# Mutating a helical minibinder against a DUF302 protein

How does a binder grip a surface where glycines and prolines lie among charged side chains? Exposed backbone and nonpolar rings call for close packing, while charged groups are costly to bury without a partner. This site on a bacterial DUF302 domain-containing protein poses both problems for a 63-residue minibinder, which approaches with two helices joined by a loop.

Target sequence: MTTTTSTRYGVFIDIEGSLDDVRPRVEELLKGEGFGILTEIDVKATMKTKLDLDVPAQVILGACNPPLAHRALSNELDVGLLLPCNVTLRDTEQGTTRVGFLDIEAMVSMVDNPVMDEVAADVSARFQRIRDALA

Starting binder: SPMTEGEKRDLAFYEFTKAMLAEAEKTSSDRALYEAYKEEMEGFMRELERSMEAKRKAREAAS

Backbone model:
Amino acid sequence: MTTTTSTRYGVFIDIEGSLDDVRPRVEELLKGEGFGILTEIDVKATMKTKLDLDVPAQVILGACNPPLAHRALSNELDVGLLLPCNVTLRDTEQGTTRVGFLDIEAMVSMVDNPVMDEVAADVSARFQRIRDALA
Amino acid sequence: SPMTEGEKRDLAFYEFTKAMLAEAEKTSSDRALYEAYKEEMEGFMRELERSMEAKRKAREAAS
Repeated sequence: MTTTTSTRYGVFIDIEGSLDDVRPRVEELLKGEGFGILTEIDVKATMKTKLDLDVPAQVILGACNPPLAHRALSNELDVGLLLPCNVTLRDTEQGTTRVGFLDIEAMVSMVDNPVMDEVAADVSARFQRIRDALA
Repeated sequence: SPMTEGEKRDLAFYEFTKAMLAEAEKTSSDRALYEAYKEEMEGFMRELERSMEAKRKAREAAS
């Protein structure tokens, strides 16, 4: 069973399987929509290394679609602060992995820039196609 | 004359996109997804080449 939830900052979908089972498919679908992974934060490893804390698995992926990022930065130089295409994967501890997608349209609405609205809509549409494929 | 900030950005994105394509070629397991990605990224690289050339000509005309 697939569950979709939303917050003011993101859209989440729970996928059967471990983080390691789910992640390759998510990355593959991201690539199909033009996103490469530029950055990664392994939350579990970091907490263990830095604080000696055992926490459930979570990774934060910085996904980048170069044409869309180029368009954004060519139009609004400081928008890089607001344009992380973060995609997260988190172990729910209930046999599923929660995949989270930034609500980029909500985030760039503060910019009040029509070009940024267009970029955000394109990213949102690509993310929705990925979620549809995961569901 | 030195490159404009726009020219530098175009070049940086060209090299970045080229590196992303090389990585995807090595790591992709789904041929159809890779080919779609490649087509999109190569189109973007051609667009950047045209953009850089246009900006270079404008810079040289202004100096």

All structures and binding effects here are model predictions, and experiments might show something different. Each variant is compared with the incumbent, the best design so far. Residues belong to the binder unless marked as the target's.

## Glu40Val

Glu40Val is predicted to be deleterious. Glu40, on the second helix, forms a salt bridge with target Arg126, which valine cannot do. The variant has no reliable bound structure, so blaming the lost charge pair is an inference.

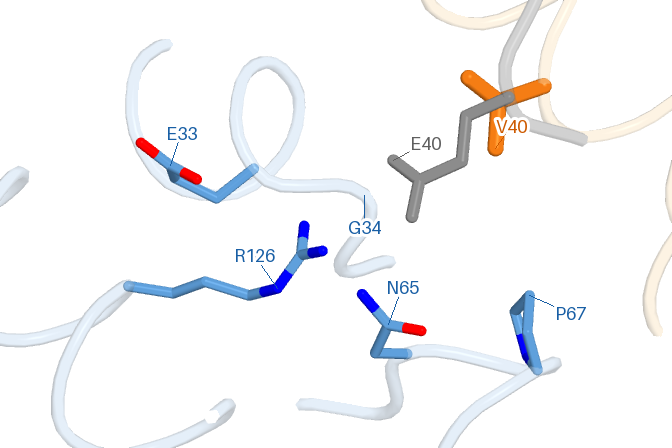
Glu40Val near target Asn65, Pro67 and Arg126, with the old side chain gray, the new one orange and target residues blue. Throughout, dashed lines are the polar contacts of just the one model drawn; the text goes by what most predictions agree on, which may be fewer bonds.

## Glu40Lys

Glu40Lys ranks worse. Lysine would put a positive charge beside target Arg126, plausibly turning attraction into repulsion, although the calculation cannot place this binder with confidence.

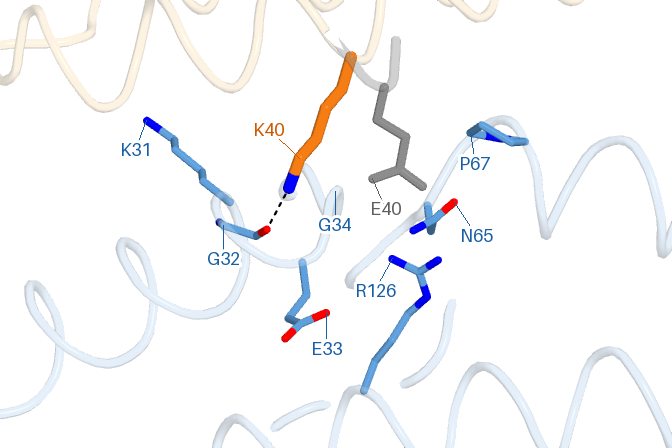
Glu40Lys with target Glu33, Asn65 and Arg126.

## Phe13Ile and Ser28Asp

Together, Phe13Ile and Ser28Asp are disfavored by the calculation. Phe13, on the first helix, lies against target Pro66, Ala69, His70 and Leu73, while Ser28 in the loop only grazes target Lys31. Isoleucine may cover that patch less well than a flat ring, but the binding mode is uncertain and neither mutation is isolated.

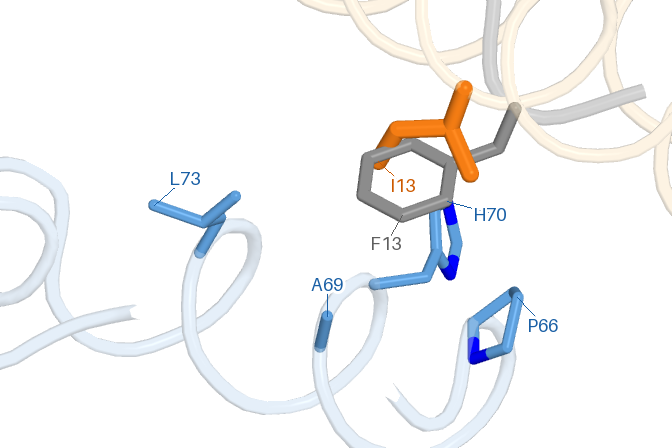
Phe13Ile among target Pro66, Ala69, His70 and Leu73.

## Tyr37Lys

Tyr37Lys is predicted to be roughly neutral, and the starting design remains the incumbent. On the second helix, tyrosine rests on target Lys31 and Gly34. Lysine shifts to target Gly32 and Glu33, forming a salt bridge with the latter, but also nears the positive target residues Arg126 and Arg129. Elsewhere, the loop gains hydrogen bonds to target Glu28, and Met41 leaves target Pro66. Gains and costs appear to cancel.

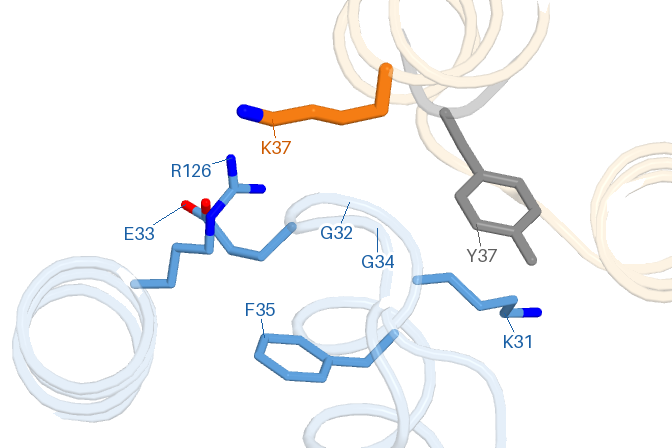
Tyr37Lys with target Lys31, Glu33, Gly34 and Arg126.

## Leu33Ala

Leu33Ala ranks far better and becomes the incumbent. Leucine, early in the second helix, presses against target Glu28 and Gly32, whereas alanine scarcely reaches them. The adjacent loop changes its grip: Ser28 and the Ser29 backbone gain hydrogen bonds to target Glu28, replacing one from the Asp30 backbone, and Ser28 settles against target Lys31. Removing bulk probably lets the loop seat better.

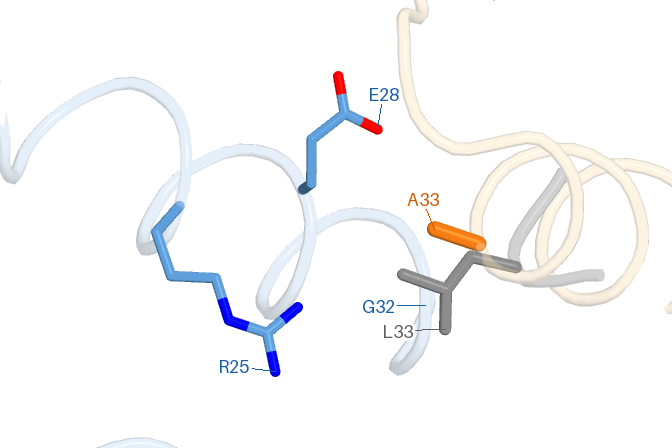
Leu33Ala beside target Arg25, Glu28 and Gly32.

## Asp10Leu

The calculation strongly disfavors Asp10Leu. Asp10, on the first helix, hydrogen-bonds to target His70, but leucine lacks a polar group and only brushes that ring. Arg9 also loses target His70 and Ser74, and Phe13 loses target Pro66, suggesting that the hydrogen bond helps position this stretch of helix.

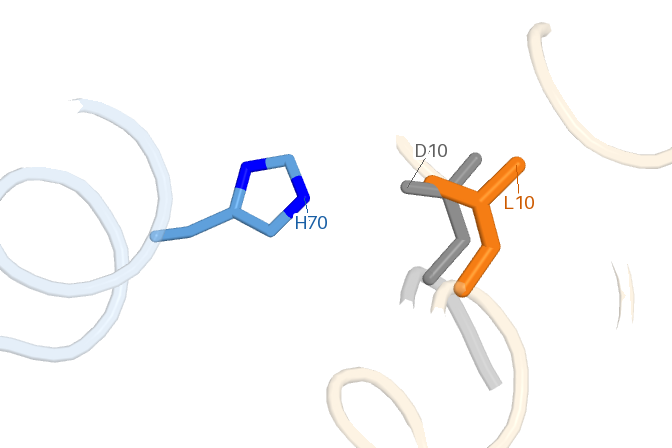
Asp10Leu next to target His70.

## Ser29Gly and Tyr37Phe

Ser29Gly with Tyr37Phe is predicted to be beneficial, and both join Ala33 in the incumbent. Gly29 keeps the backbone hydrogen bond to target Glu28, and Phe37 keeps the ring against target Lys31 and Gly34, so the contacts do not explain the gain. Glycine may ease the turn, or phenylalanine may avoid burying a hydroxyl, but their contributions cannot be separated.

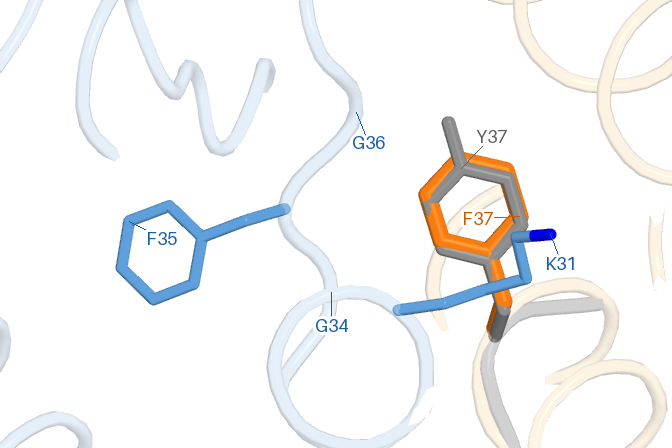
Tyr37Phe with target Lys31, Gly34, Phe35 and Gly36.

## Phe13Arg

Phe13Arg ranks far worse. Arginine contacts and hydrogen-bonds to target His70 but gives up the ring's packing against target Pro66, Ala69 and Leu73. Arg9 and Asp10 also lose their hold on the histidine. A new polar bond seems poor compensation for uncovering a largely nonpolar patch.

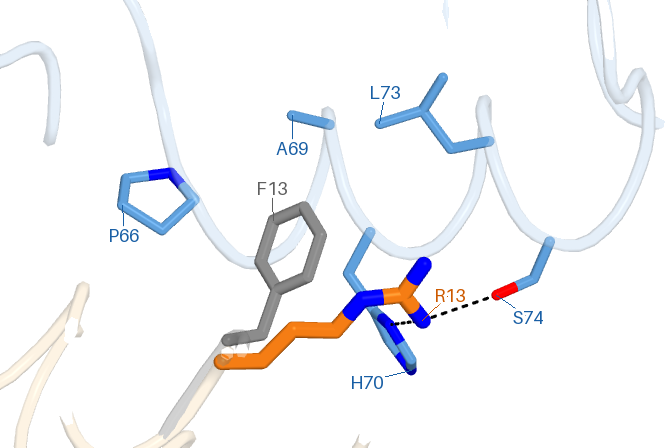
Phe13Arg with target Pro66, Ala69, His70 and Leu73.

## Asp30Lys

Asp30Lys is predicted to be strongly deleterious. Asp30, in the loop, touches the like-charged target Glu28, so charge reversal looks attractive on paper. Yet lysine finds no stable partner, Ser28 and Gly29 lose their hydrogen bonds to that glutamate, and Ala24 leaves target Lys31. Aspartate may support a loop shape that outweighs the local repulsion.

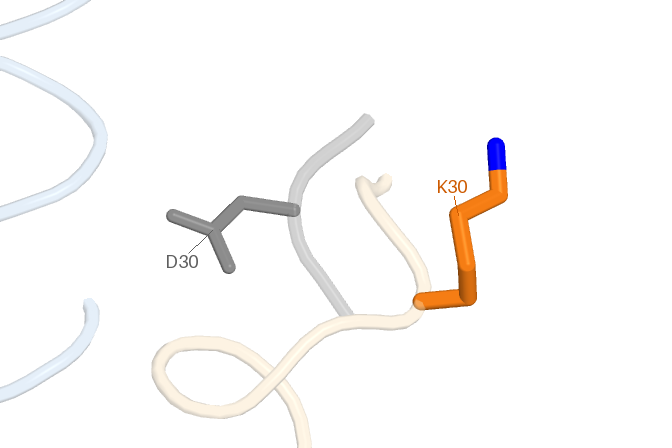
Asp30Lys, with the old binder laid onto the new pose and no target residue close enough to draw.

## Phe37Asp

Phe37Asp is heavily disfavored by the calculation. The short carboxylate hardly reaches target Lys31 and Gly34, which the ring covers. Thr27 gains a hydrogen bond to that lysine, but Ala24 and Ser28 lose their packing against it, and Met20 leaves target Leu38. Since lysine at position 37 is tolerated in the starting design, reach and nonpolar surface may matter more than aromaticity itself.

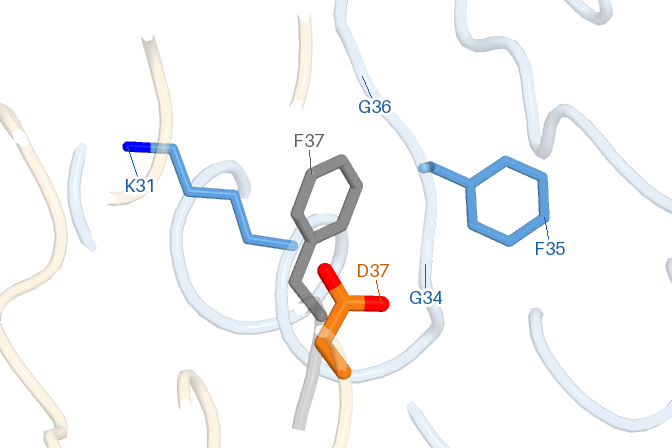
Phe37Asp beside target Lys31 and Gly34.

## Asp10Thr and Ala24Asp

The variant combining Asp10Thr and Ala24Asp ranks far worse, and no dependable complex emerges. Threonine may fail to reproduce the bond from Asp10 to target His70. Further along the first helix, aspartate adds bulk and charge where Ala24 fits against target Lys31. Either change could be responsible.

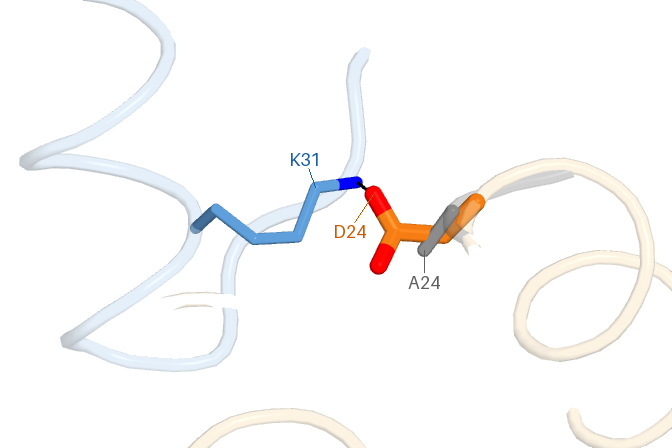
Ala24Asp next to target Lys31.

## Arg9Ile and Ala33Arg

Pairing Arg9Ile with Ala33Arg is predicted to be highly deleterious. On the first helix, Arg9 lies along target His70 and Ser74, which isoleucine merely skims. Arg33 gains packing against target Glu28, Leu29 and Gly32, but Ala36 loses target Gly32, and Glu40 loses target Asn65 and Pro67. Bulk at position 33 may displace the second helix, in keeping with Leu33Ala, though Ile9 could share the blame.

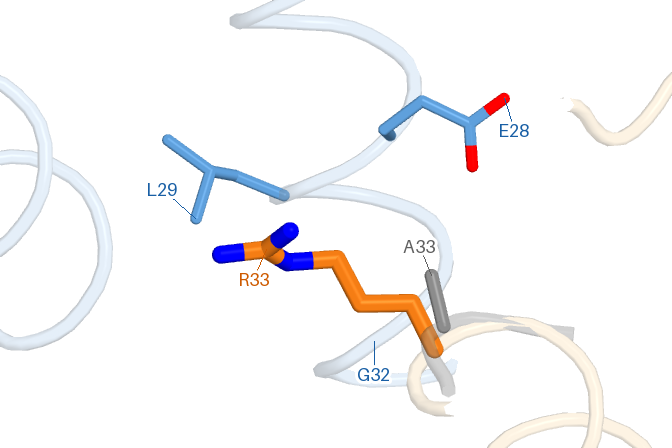
Ala33Arg with target Glu28, Leu29 and Gly32.

## Phe37Trp and Phe44Asn

The calculation strongly disfavors Phe37Trp with Phe44Asn. Phe44, on the second helix, covers target Pro66, Pro67 and His70, a job for which small, polar asparagine seems ill suited. Tryptophan might also crowd target Lys31 and Gly34. Without a trustworthy bound structure, both ideas remain conjecture.

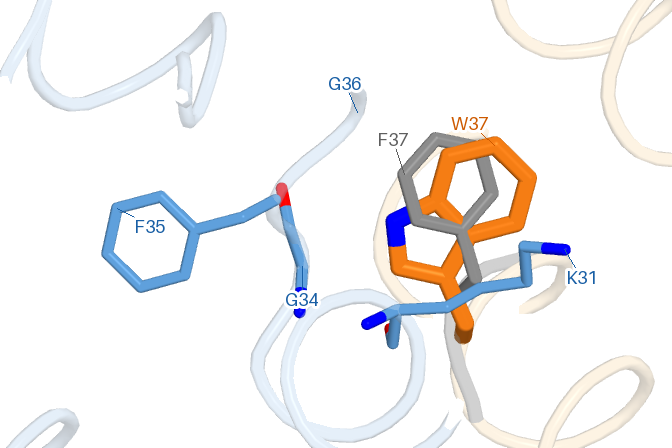
Phe37Trp near target Lys31 and Gly34, with the variant laid onto the earlier design's pose.

## Glu40Gln

Glu40Gln ranks worse. In the incumbent, Glu40 pairs with target Arg126, hydrogen-bonds to target Asn65 and touches target Pro67. Glutamine instead hydrogen-bonds to the arginine and to the backbone of target Gly32, which Ala36 no longer contacts. Because the two side chains are nearly the same size, the result suggests that the charge itself matters.

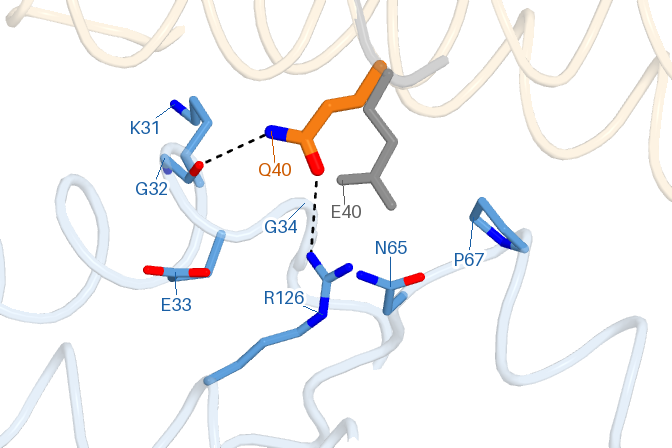
Glu40Gln with target Gly32, Asn65, Pro67 and Arg126.

## Ala36Leu and Phe44Asp

Ala36Leu plus Phe44Asp is predicted to be severely deleterious, leaving the binder's placement unresolved. Leucine may be too large where Ala36, on the second helix, meets target Gly32. Aspartate would replace the ring against target Pro66, Pro67 and His70 with a charge that is costly to bury. Neither effect is tested alone.

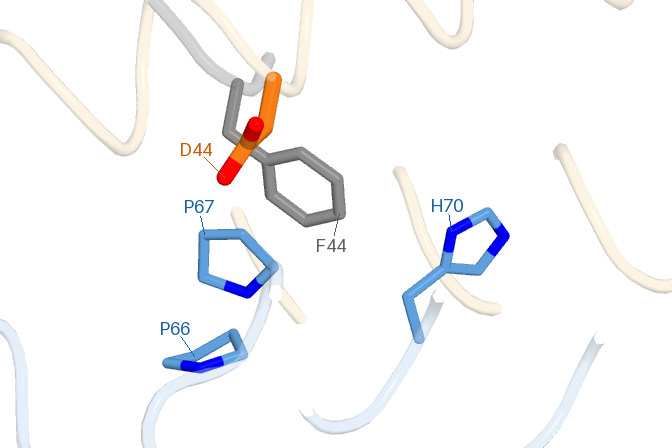
Phe44Asp beside target Pro66, Pro67 and His70.

## Glu40Phe

Glu40Phe ranks far worse. The ring finds packing against target Gly34, Asn65 and Pro67 but forfeits the salt bridge and hydrogen bond. Ala36 loses target Gly32, and Met41 trades target Pro67 for target Gly34. Added nonpolar contact apparently cannot replace the carboxylate, consistent with the other substitutions here.

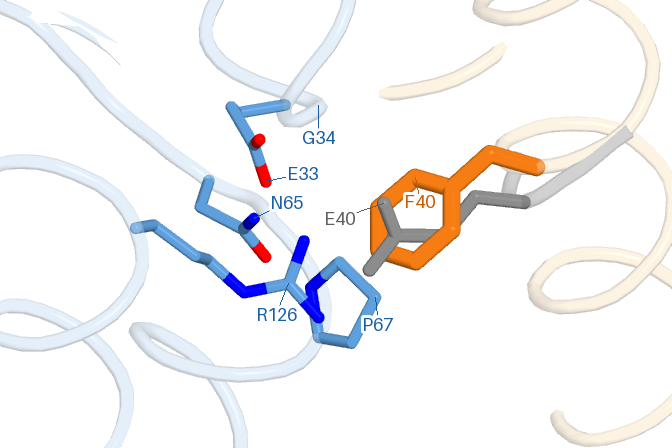
Glu40Phe with target Gly34, Asn65, Pro67 and Arg126.

## Thr17Tyr

Thr17Tyr is strongly disfavored by the calculation. Thr17, on the first helix, makes only glancing contact with target Pro66, but light contact need not mean spare room. Tyrosine may overfill the space, although there is no convincing model of the complex to confirm a clash.

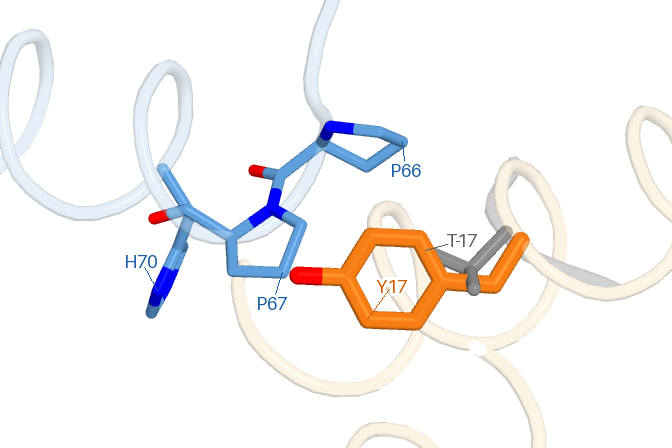
Thr17Tyr near target Pro66, Pro67 and His70.

## Ser28Tyr and Phe37Tyr

Ser28Tyr with Phe37Tyr ranks far worse. Tyr28 still touches target Lys31 but hydrogen-bonds to the backbone of target Lys31 and Gly32 instead of to target Glu28, and Gly29 also releases that glutamate. Tyr37 keeps target Gly34 but, like Ala24, loses target Lys31. Earlier incumbents accommodate Tyr37, making the bulkier loop residue the likelier cause, though this pair cannot establish it.

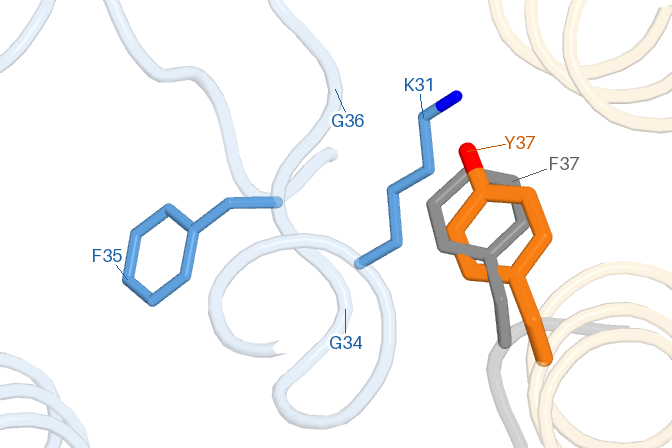
Phe37Tyr with target Lys31, Gly34, Phe35 and Gly36.

## The final design and what the target wants

The best design carries Ser29Gly, Leu33Ala and Tyr37Phe. It ranks far better than the start, and its interface is predicted with confidence.

Final binder: SPMTEGEKRDLAFYEFTKAMLAEAEKTSGDRAAYEAFKEEMEGFMRELERSMEAKRKAREAAS

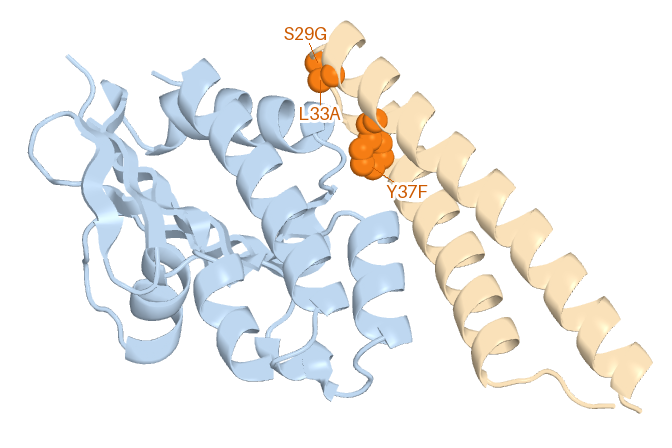
The final complex, with the target pale blue, the binder pale orange and side chains that differ from the start as orange spheres.

The predictions favor nonpolar cover around target Pro66, Pro67 and His70. Phe13 and Phe44 supply aromatic rings, supported by Phe16, Met20, Met41 and Leu48, four positions that no variant tests. Phe37 extends the cover over target Lys31 and Gly34, where a short acidic side chain is disfavored.

Among polar contacts, the calculation favors Asp10 facing target His70, and glutamate at position 40 facing target Arg126. It also favors a small residue at position 33 and the Ser28, Gly29, Asp30 loop, which engages target Glu28.

The predictions argue against replacing the acids at positions 10, 30 and 40, putting charge at position 13 or adding a large ring at position 17. Paired mutations suggest, less firmly, avoiding polar residues at position 44 and larger ones at positions 24, 28 and 36. On this target, a new contact is worth judging by what its neighbors lose.